# Fitting an antibody to the helix and sheet of a Rhodococcus toxin

A lysine projected from a helix of the target, a type II toxin-antitoxin system RelE/ParE family toxin from Rhodococcus, and met both chains of the starting antibody Fv. Around it, the light chain lay along the helix while the heavy chain reached onto the neighboring sheet. All structures and binding changes here were computed, not measured.

Target: MAEITHTPNAAKTLDDLSMYVESLCPLDSEYIESEIKRVVQLIASSPNHPELRRAKFERAGRPFYVEVIKTSSYVDHDVAILWAMSAEEQPVILHYQLQYLR

Starting Fv: VH: EVKLEESGGGLVQAGGSMKLSCVASGFIFEDYAMNWVRQSPEKGLEWVAEINSKHFLGATHYAESVKGRFSISRDDSRSTVYLQMNNLRAEDTGIYYCTRSFSDFFDDGPYWGQGTSVTVSS VL: DIVLTQSPASLAVSPGQRATISCRPSESVTRYGELFLNWFQQKPGQPPKLLIYAASYLASGVPARFTGSGSGTDFSLNIHPMEEDDIAMYFCQQYHRGRSTFGGGTKLEIK

The two are predicted to dock like this:
Amino acid sequence: MAEITHTPNAAKTLDDLSMYVESLCPLDSEYIESEIKRVVQLIASSPNHPELRRAKFERAGRPFYVEVIKTSSYVDHDVAILWAMSAEEQPVILHYQLQYLR
Amino acid sequence: EVKLEESGGGLVQAGGSMKLSCVASGFIFEDYAMNWVRQSPEKGLEWVAEINSKHFLGATHYAESVKGRFSISRDDSRSTVYLQMNNLRAEDTGIYYCTRSFSDFFDDGPYWGQGTSVTVSS
Amino acid sequence: DIVLTQSPASLAVSPGQRATISCRPSESVTRYGELFLNWFQQKPGQPPKLLIYAASYLASGVPARFTGSGSGTDFSLNIHPMEEDDIAMYFCQQYHRGRSTFGGGTKLEIK
């Protein structure tokens, strides 16, 4: 797996997300874990890849991107991965969260 | 500016109960996990409990030393986290800090309050 | 839970010299290629303040004379040159699966 920088918040929220994913049935757990791995690897190796969402969001004036992993109809939440490009033009994972579908 | 202000500490007899509060401001409170950490001369810094943000369904975790006796909760509409402490013991004595978990994007963190003192007399 | 063993418990260093503080986790704190180990400074009457995250990255506003290093189960905090403003307690911290633990602390004093 290509290495990518995680902020302290990203590392914490990945750990939280892992606990949630482990609580799901095995098929959903395996799928979501596989998709997280695939998406993070894509960001790490090819941050300009056309499959990645290009919409920019801002928090406190600083831009970031959001990738969403769609889950099955039996799982109440999707998964979001928030990331950005550093000043050194390297991709950085900022945050993981459960995505509300409301 | 992030501010965390604990209250509710004081002197209590062993076996008693006490509820701590921590009022937060300067950030979107519902987006962050909140923690209680205590400090005593004998044990140093000791994590007590965590309540996660709504992004992780408010999941709670407890140190083994307090599980079953302490309860962490939050009221996002009041930007407040609570620690209900029951069946208190002398070893629960210390300064209790409210902490916000790590920064959620670009902010530095974690942030700590000034603490509230809890003394459990035997 | 992961036990963090800090050494020494107390250290006296002359200004301008080097202070080195060790933290040894009971098991590896590397997860997904990330090091889940932080360093905090606590001055008397104040709450702890983050110095180093992910073993070696400086928190915002922290002087470059603080450096963190290590991997696996052997980590260190280095302060060079030592200044009087650095008199404090220093703690390492890790977290894993919703649970945190702290090292026992190291008291840093002027020699």
């Amino acid at each position: 797996m290509a290495e990518i920088t995680h902020t302290p918040n990203a590392a914490k929220t990945l750990d939280d997300l892992s606990m949630y994913v482990e609580s799901l049935c095995p098929l959903d757990s395996e799928y979501i874990e596989s998709e997280i791995k695939r998406v993070v690897q894509l960001i790490a190796s090819s941050p300009n890849h056309p499959e990645l969402r290009r919409a920019k969001f801002e928090r406190a004036g600083r831009p970031f991107y959001v990738e969403v992993i769609k889950t099955s109809s039996y799982v109440d939440h999707d998964v979001a991965i928030l990331w950005a490009m550093s000043a050194e033009e390297q991709p950085v994972i900022l945050h993981y969260q459960l995505q509300y579908l409301r | 500016e992030v501010k965390l202000e604990e209250s509710g500490g004081g002197l209590v007899q062993a076996g008693g109960s006490m509820k701590l509060s921590c009022v937060a401001s300067g950030f979107i409170f519902e987006d962050y996990a909140m923690n209680w950490v205590r400090q005593s001369p004998e044990k140093g810094l000791e994590w007590v409990a965590e309540i996660n943000s709504k992004h992780f369904l408010g999941a709670t975790h407890y140190a083994e030393s307090v599980k079953g006796r302490f309860s962490i909760s939050r009221d996002d509409s009041r930007s407040t986290v609570y620690l209900q402490m029951n069946n208190l013991r002398a070893e629960d004595t210390g300064i209790y800090y409210c902490t916000r978990s790590f920064s959620d994007f670009f902010d530095d963190g974690p942030y700590w309050g000034q603490g509230t003192s809890v003394t459990v007399s035997s | 839970d992961i036990v963090l063993t800090q050494s020494p418990a107390s250290l006296a260093v002359s200004p301008g010299q080097r202070a080195t503080i060790s933290c040894r986790p009971s098991e590896s704190v590397t997860r997904y290629g990330e090091l889940f180990l932080n360093w905090f400074q606590q001055k008397p009457g104040q709450p702890p303040k983050l110095l180093i995250y992910a073993a070696s990255y400086l928190a915002s506003g922290v002087p470059a004379r603080f450096t963190g290093s290590g991997s696996g189960t052997d980590f260190s905090l280095n302060i060079h040159p030592m200044e009087e403003d650095d008199i404090a307690m220093y703690f390492c911290q890790q977290y894993h699966r919703g649970r945190s633990t702290f090292g026992g602390g190291t008291k840093l004093e002027i020699k």

Antibody residues are labeled heavy or light and numbered sequentially along each chain; unlabeled residues are the target's. Each variant was made from the parent, the best design so far, and compared with it.

## The heavy-chain loops and their neighbors

Heavy Leu57Phe + heavy Ser103Asn changed a leucine resting on His77 and Leu98 and a serine grazing Asn9. The predicted consequence for complex formation was a loss. The ring added Tyr20 and Tyr100, but heavy His55 lost its backbone hydrogen bond to Leu98, suggesting a displaced loop.

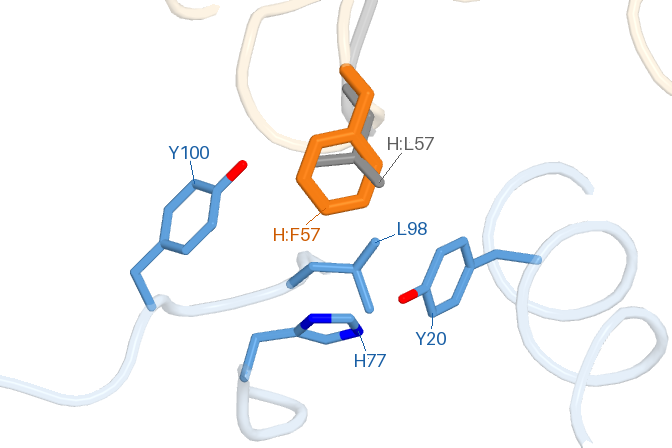
Heavy Leu57Phe, old side chain gray and new orange, with target Tyr20, His77, Leu98 and Tyr100 in blue. In every panel, a dashed line is a polar contact in that particular model; the text goes by what most predictions agree on, which may be fewer bonds.

Heavy Phe56Ile + heavy Phe102Leu replaced one ring nestled among Thr13, Asp16, Leu17 and Tyr96 through Leu98, and another against Pro8, Asn9 and Lys12. Binding was expected to be poorer. Isoleucine reached only Leu17 and Tyr20, and leucine let go of Asn9, so both probably filled their sites less well.

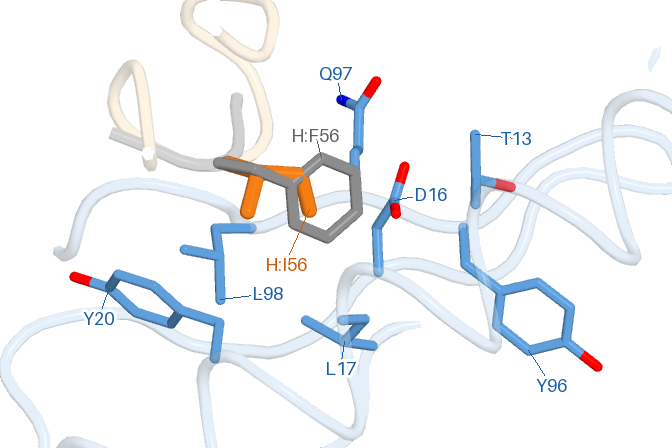
Heavy Phe56Ile among Thr13, Leu17, Tyr20 and Leu98.

Heavy Leu57Val + light Tyr53Val shortened side chains touching His77 and Leu98, and Pro8, respectively. The modelled antibody held the target less firmly. The light-chain valine kept Pro8, but the heavy-chain valine, apparently too short, only brushed Tyr20. The backbone bond to Leu98 vanished again.

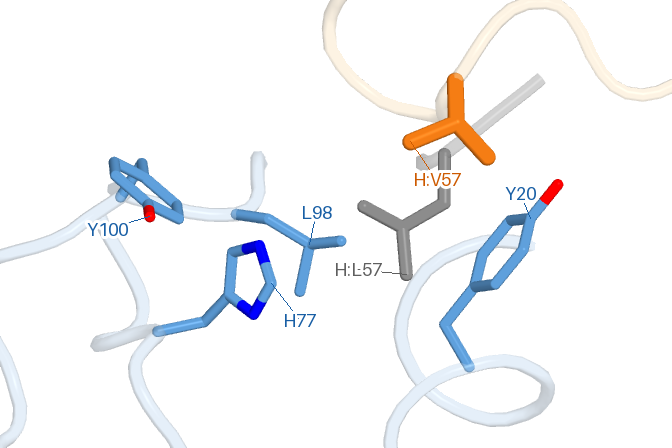
Heavy Leu57Val beside Tyr20, His77 and Leu98.

Heavy Glu50Trp + heavy Phe105Tyr altered a glutamate paired with Lys12, close to Asp16, and a ring against Arg59, Leu82 and His95. The computed result was a large loss. No reliable pose emerged, leaving the cause unknown.

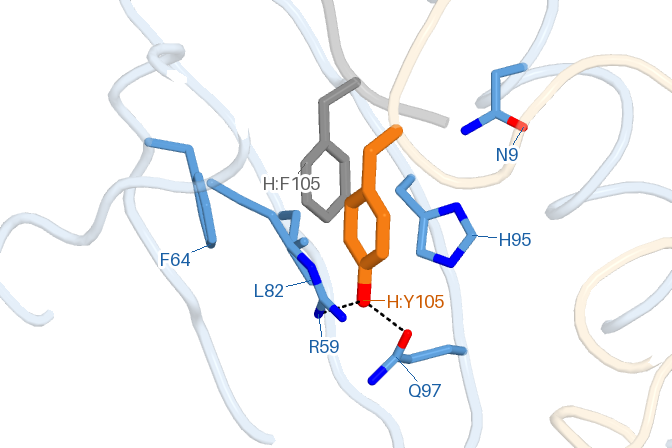
Heavy Phe105Tyr near Arg59, Phe64, Leu82 and His95.

Heavy Phe56Gly + light Gly98Ser removed the ring spanning helix and sheet and enlarged a glycine skimming Asp15 and Met19. Binding was predicted to be far poorer. The complex could not be placed confidently, though an emptied pocket is a plausible cost.

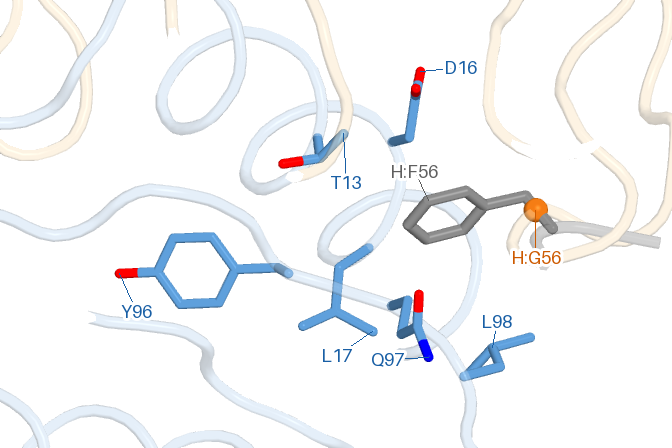
Heavy Phe56Gly, laid onto the parent's pose, with Thr13, Leu17 and Gln97.

Heavy His55Phe + light Glu34Gln changed a histidine lying on Gln97 and a glutamate against His6. With these mutations, the modelled antibody held the target more firmly, and it became the parent. Phenylalanine kept the backbone bond to Leu98 and added His95, while glutamine retained His6, although heavy Phe102 left Lys12. Broader packing or the removed charge may have helped.

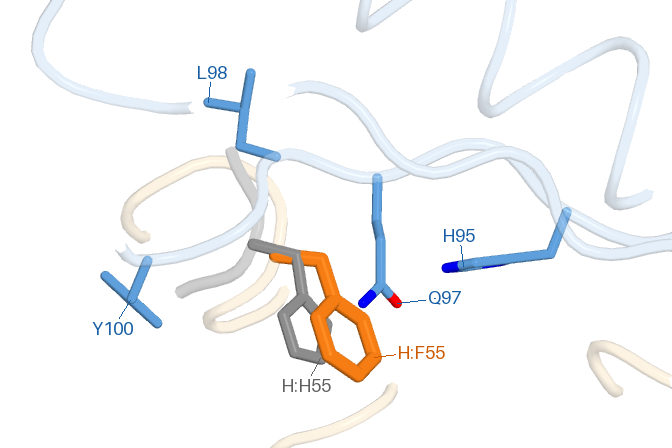
Heavy His55Phe against His95, Gln97 and Leu98.

## CDR-H3 between helix and sheet

Heavy Ser103Asn + heavy Phe106Leu replaced the serine near Asn9 and a ring on Arg62. The predicted effect on complex formation was a gain, and both were carried forward. Asparagine hydrogen-bonded to Asn9, and leucine settled on Arg59. Heavy Asp104 traded its Arg59 salt bridge for Pro8 and the Asn9 backbone. This closer fit to the start of the helix seemingly outweighed the loss of heavy Glu50's bridge to Lys12.

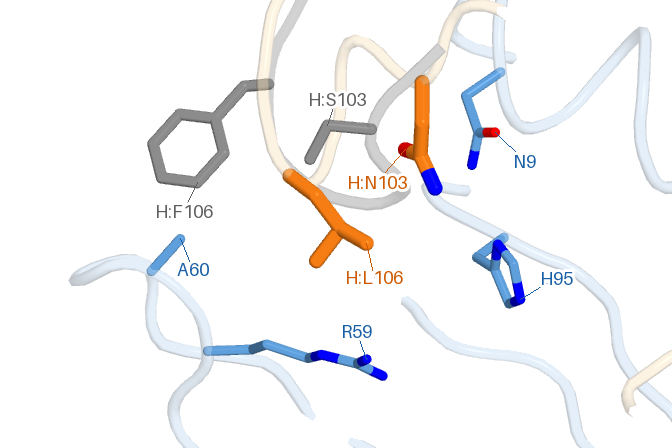
Heavy Ser103Asn + heavy Phe106Leu near Asn9 and Arg59, with the old binder laid onto the new pose.

Heavy Leu57Phe + heavy Leu106Phe enlarged one leucine touching Tyr20, His77 and Leu98, and another on Arg59. Poorer binding was expected. The first ring found no new partner and the second regained Arg62, but hydrogen bonds to the Leu98 and Asn9 backbones disappeared, perhaps costing more than the packing repaid.

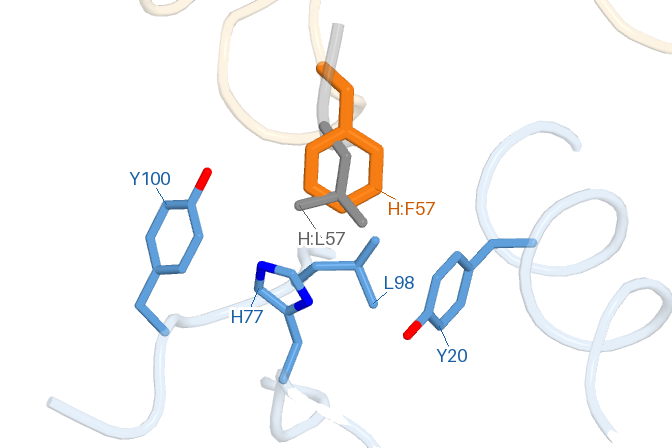
Heavy Leu57Phe beside Tyr20, His77 and Leu98.

Heavy Phe105Met + light Gly98Arg changed a ring enclosed by Asn9, Arg59, Phe64, Leu82 and Leu94, and the glycine near Asp16 and Met19. The predicted hold was much weaker. Arginine formed salt bridges with Asp15 and Asp16, but methionine lost Asn9 and Arg59. The pocket may need a ring, or the light-chain loop its glycine.

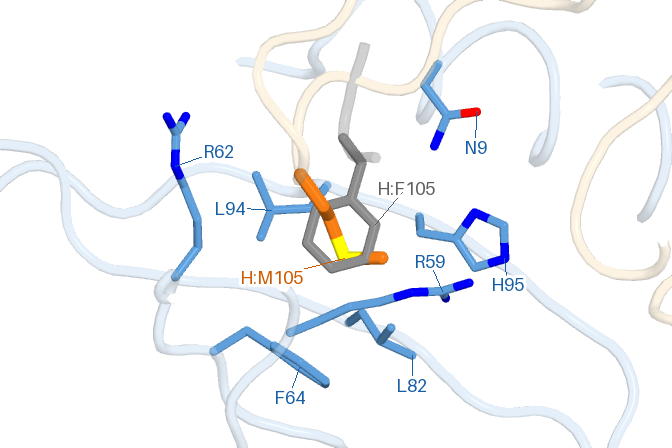
Heavy Phe105Met among Asn9, Arg59, Phe64, Leu82 and Leu94.

## The helix face and adjoining pockets

Light Tyr32Lys + light His96Asn replaced a tyrosine covering Ala11, Leu14 and Asp15 and a histidine scarcely reaching Asp15. The computed consequence was a loss. Asparagine stayed peripheral and lysine kept only Leu14, suggesting that a flat ring covered this helix better.

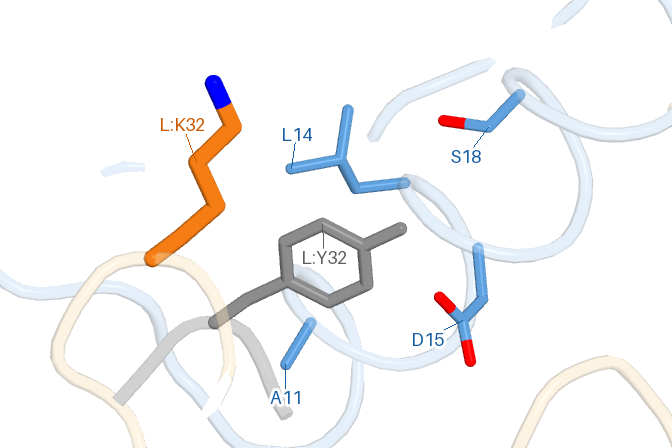
Light Tyr32Lys over Ala11, Leu14 and Asp15.

Heavy Phe56Tyr + light Arg97Phe added a hydroxyl to the ring beside Thr13 and Leu17 and removed an arginine engaging Asp15, Ser18, Met19 and Glu22. Binding was expected to be far poorer. Tyrosine hydrogen-bonded to the Thr13 and Tyr96 backbones, but heavy Leu57 lost Tyr20 and Leu98. Phenylalanine could neither bond to Ser18 nor pair with Glu22's charge. Either mutation could have been responsible.

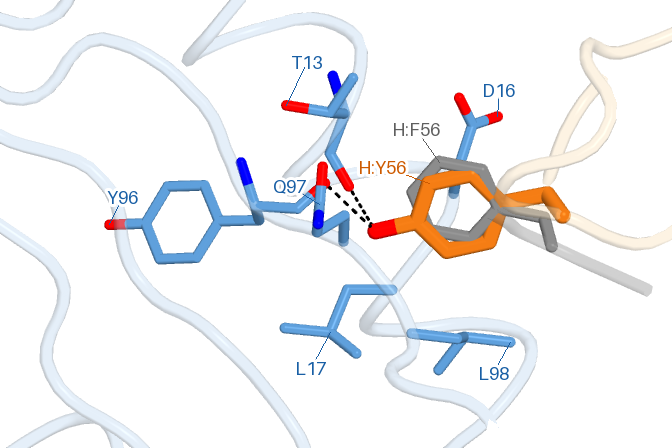
Heavy Phe56Tyr among Thr13, Leu17, Tyr96 and Leu98.

Heavy Phe55Leu + heavy Phe105Gln removed the rings on His95 and Gln97 and in the Phe64 pocket. The modelled antibody held on far less firmly. Leucine lost His95 and the Leu98 backbone bond. Glutamine touched Arg59 and Arg62 but abandoned Phe64, Leu82 and Leu94, a hydrophobic patch probably ill suited to an amide.

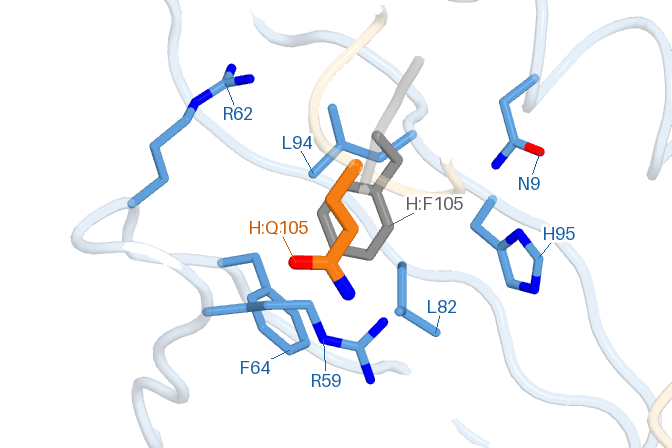
Heavy Phe105Gln near Arg59, Arg62, Phe64 and Leu94.

Light Phe36Arg + light Arg97Leu exchanged a ring on Ala11, Lys12 and Asp15 and the arginine reaching Ser18 and Glu22. A loss in complex formation was predicted. The new arginine paired with Asp15 but left Lys12, and leucine gave up Ser18 and Glu22. The new salt bridge apparently could not compensate.

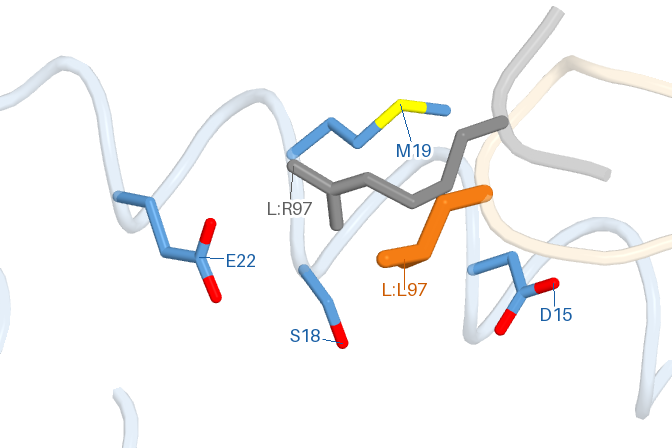
Light Arg97Leu beside Asp15, Ser18, Met19 and Glu22.

## The rim of the interface

Light Arg31Leu + light Tyr57Leu changed an arginine grazing Ala11 and a tyrosine on Pro8. Computed binding was poorer. The first leucine reached Asp15, which light Phe36 released, and the second made no lasting contact. Reduced cover on Pro8 may have contributed.

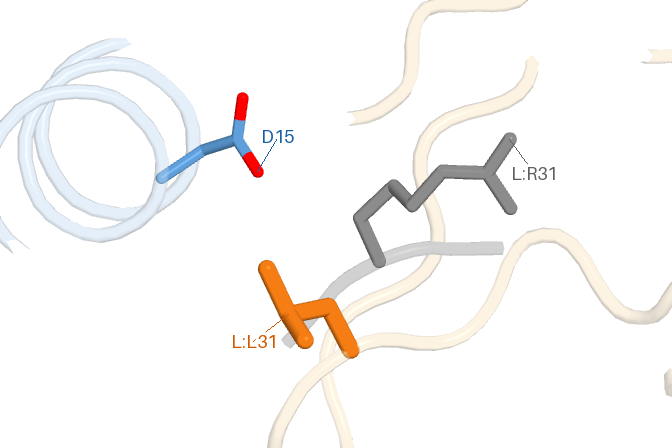
Light Arg31Leu near Asp15.

Light Leu35Asn + light His96Leu altered a leucine with no stable target contact and the histidine at the edge of Asp15. The antibody was predicted to hold the target more firmly and became the parent. Neither new side chain gained a partner, but light Arg31 now paired with Asp15 and heavy Asn103 pressed against Asn9, while heavy Phe55 left His95. The benefit was probably indirect, through loop shape.

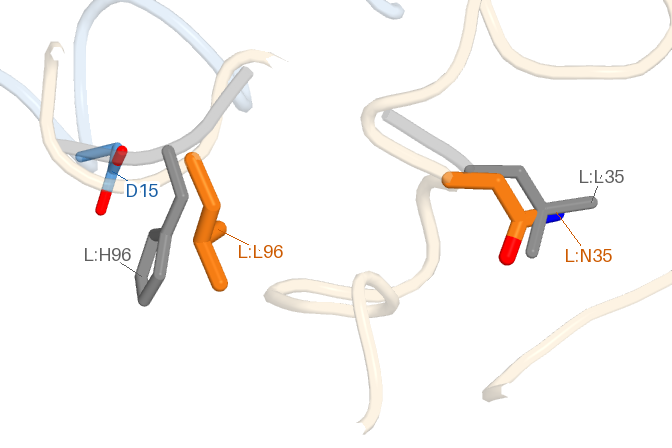
Light Leu35Asn + light His96Leu, with Asp15.

Light Arg31Asn + light Gly98Pro replaced that Asp15-paired arginine and the glycine bordering Asp15 and Met19. The predicted consequence was a large loss. Asparagine merely brushed Ala11, proline found no steady partner, and light Arg97 lost Ser18 and Glu22. Proline may have distorted the loop, compounding the missing charge.

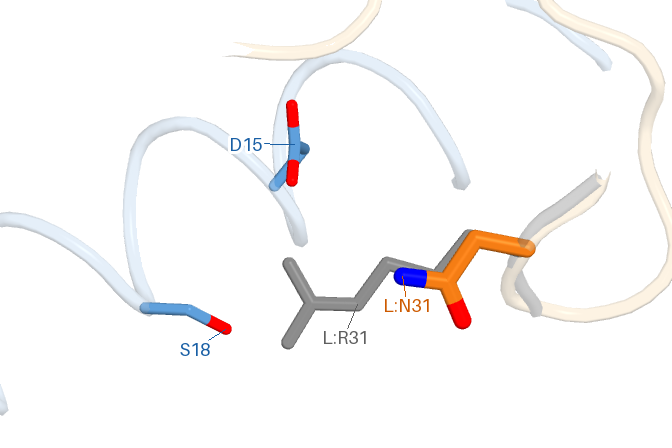
Light Arg31Asn near Asp15 and Ser18.

Heavy Phe56Tyr + light Gly98Ser put hydroxyls on the ring between Thr13 and Leu98 and at the same glycine position. Binding was expected to be much poorer. Tyrosine again bonded to the Thr13 and Tyr96 backbones and serine bonded to Asp16, yet heavy Leu57 lost Tyr20. Accommodating these polar groups possibly cost more than their bonds returned.

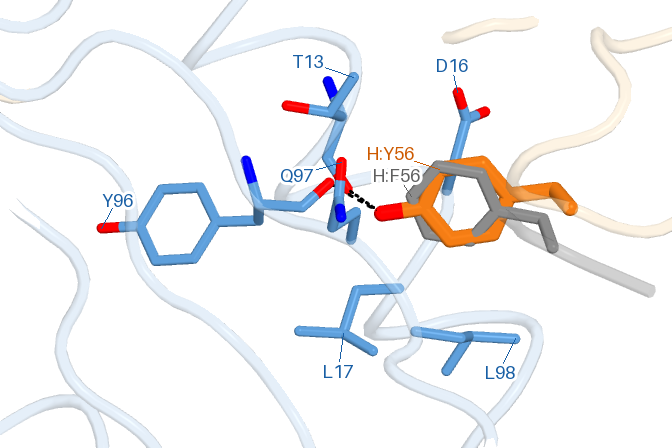
Heavy Phe56Tyr beside Thr13, Asp16 and Tyr96.

Heavy Glu30Ser + heavy Leu106Ile changed a glutamate without a steady partner and the leucine on Arg59. The modelled antibody held the target about as firmly, and the parent was retained. Serine stayed out of contact and isoleucine kept Arg59, which likely explains the similarity.

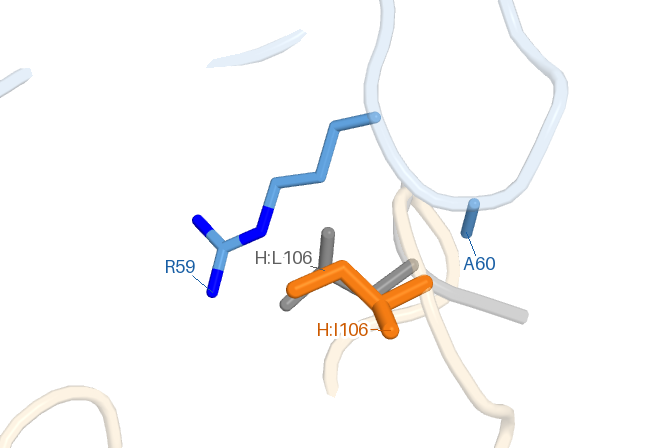
Heavy Leu106Ile beside Arg59 and Ala60.

## The whole interface

The best design carried heavy His55Phe + heavy Ser103Asn + heavy Phe106Leu + light Glu34Gln + light Leu35Asn + light His96Leu, and its predicted binding was far better than that of the starting Fv.

Final Fv: VH: EVKLEESGGGLVQAGGSMKLSCVASGFIFEDYAMNWVRQSPEKGLEWVAEINSKFFLGATHYAESVKGRFSISRDDSRSTVYLQMNNLRAEDTGIYYCTRSFNDFLDDGPYWGQGTSVTVSS VL: DIVLTQSPASLAVSPGQRATISCRPSESVTRYGQNFLNWFQQKPGQPPKLLIYAASYLASGVPARFTGSGSGTDFSLNIHPMEEDDIAMYFCQQYLRGRSTFGGGTKLEIK

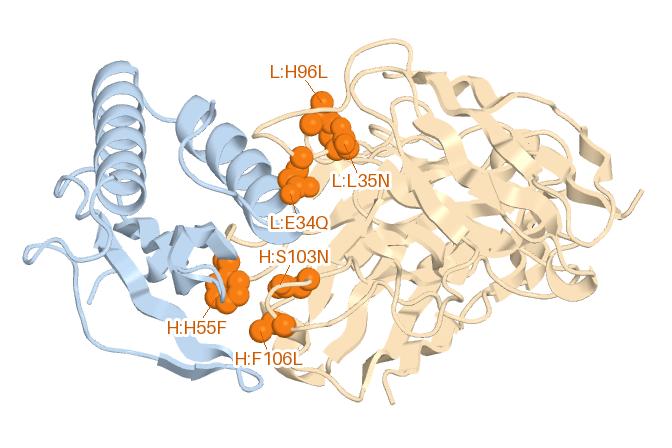
The final complex, target pale blue and antibody pale orange, with mutated side chains as orange spheres.

Because mutations came in pairs, preferences at single positions remain inferences. Toward the sheet, the predictions favored hydrophobic packing: phenylalanine at heavy 55, 56 and 105, leucine at heavy 57, and leucine or isoleucine at heavy 106. Along the helix, they favored aromatic cover from light Tyr32, light Phe36 and the rings around Pro8, hydrogen bonds from heavy Asn103 and heavy Asp104 to Asn9, and arginines at light 31 and 97 facing Asp15 and Glu22.

The predictions disfavored variants that shrank or hydroxylated the rings at heavy 56 and 105, resized heavy Leu57, or replaced light Arg97 or light Gly98, even when new hydrogen bonds or salt bridges appeared.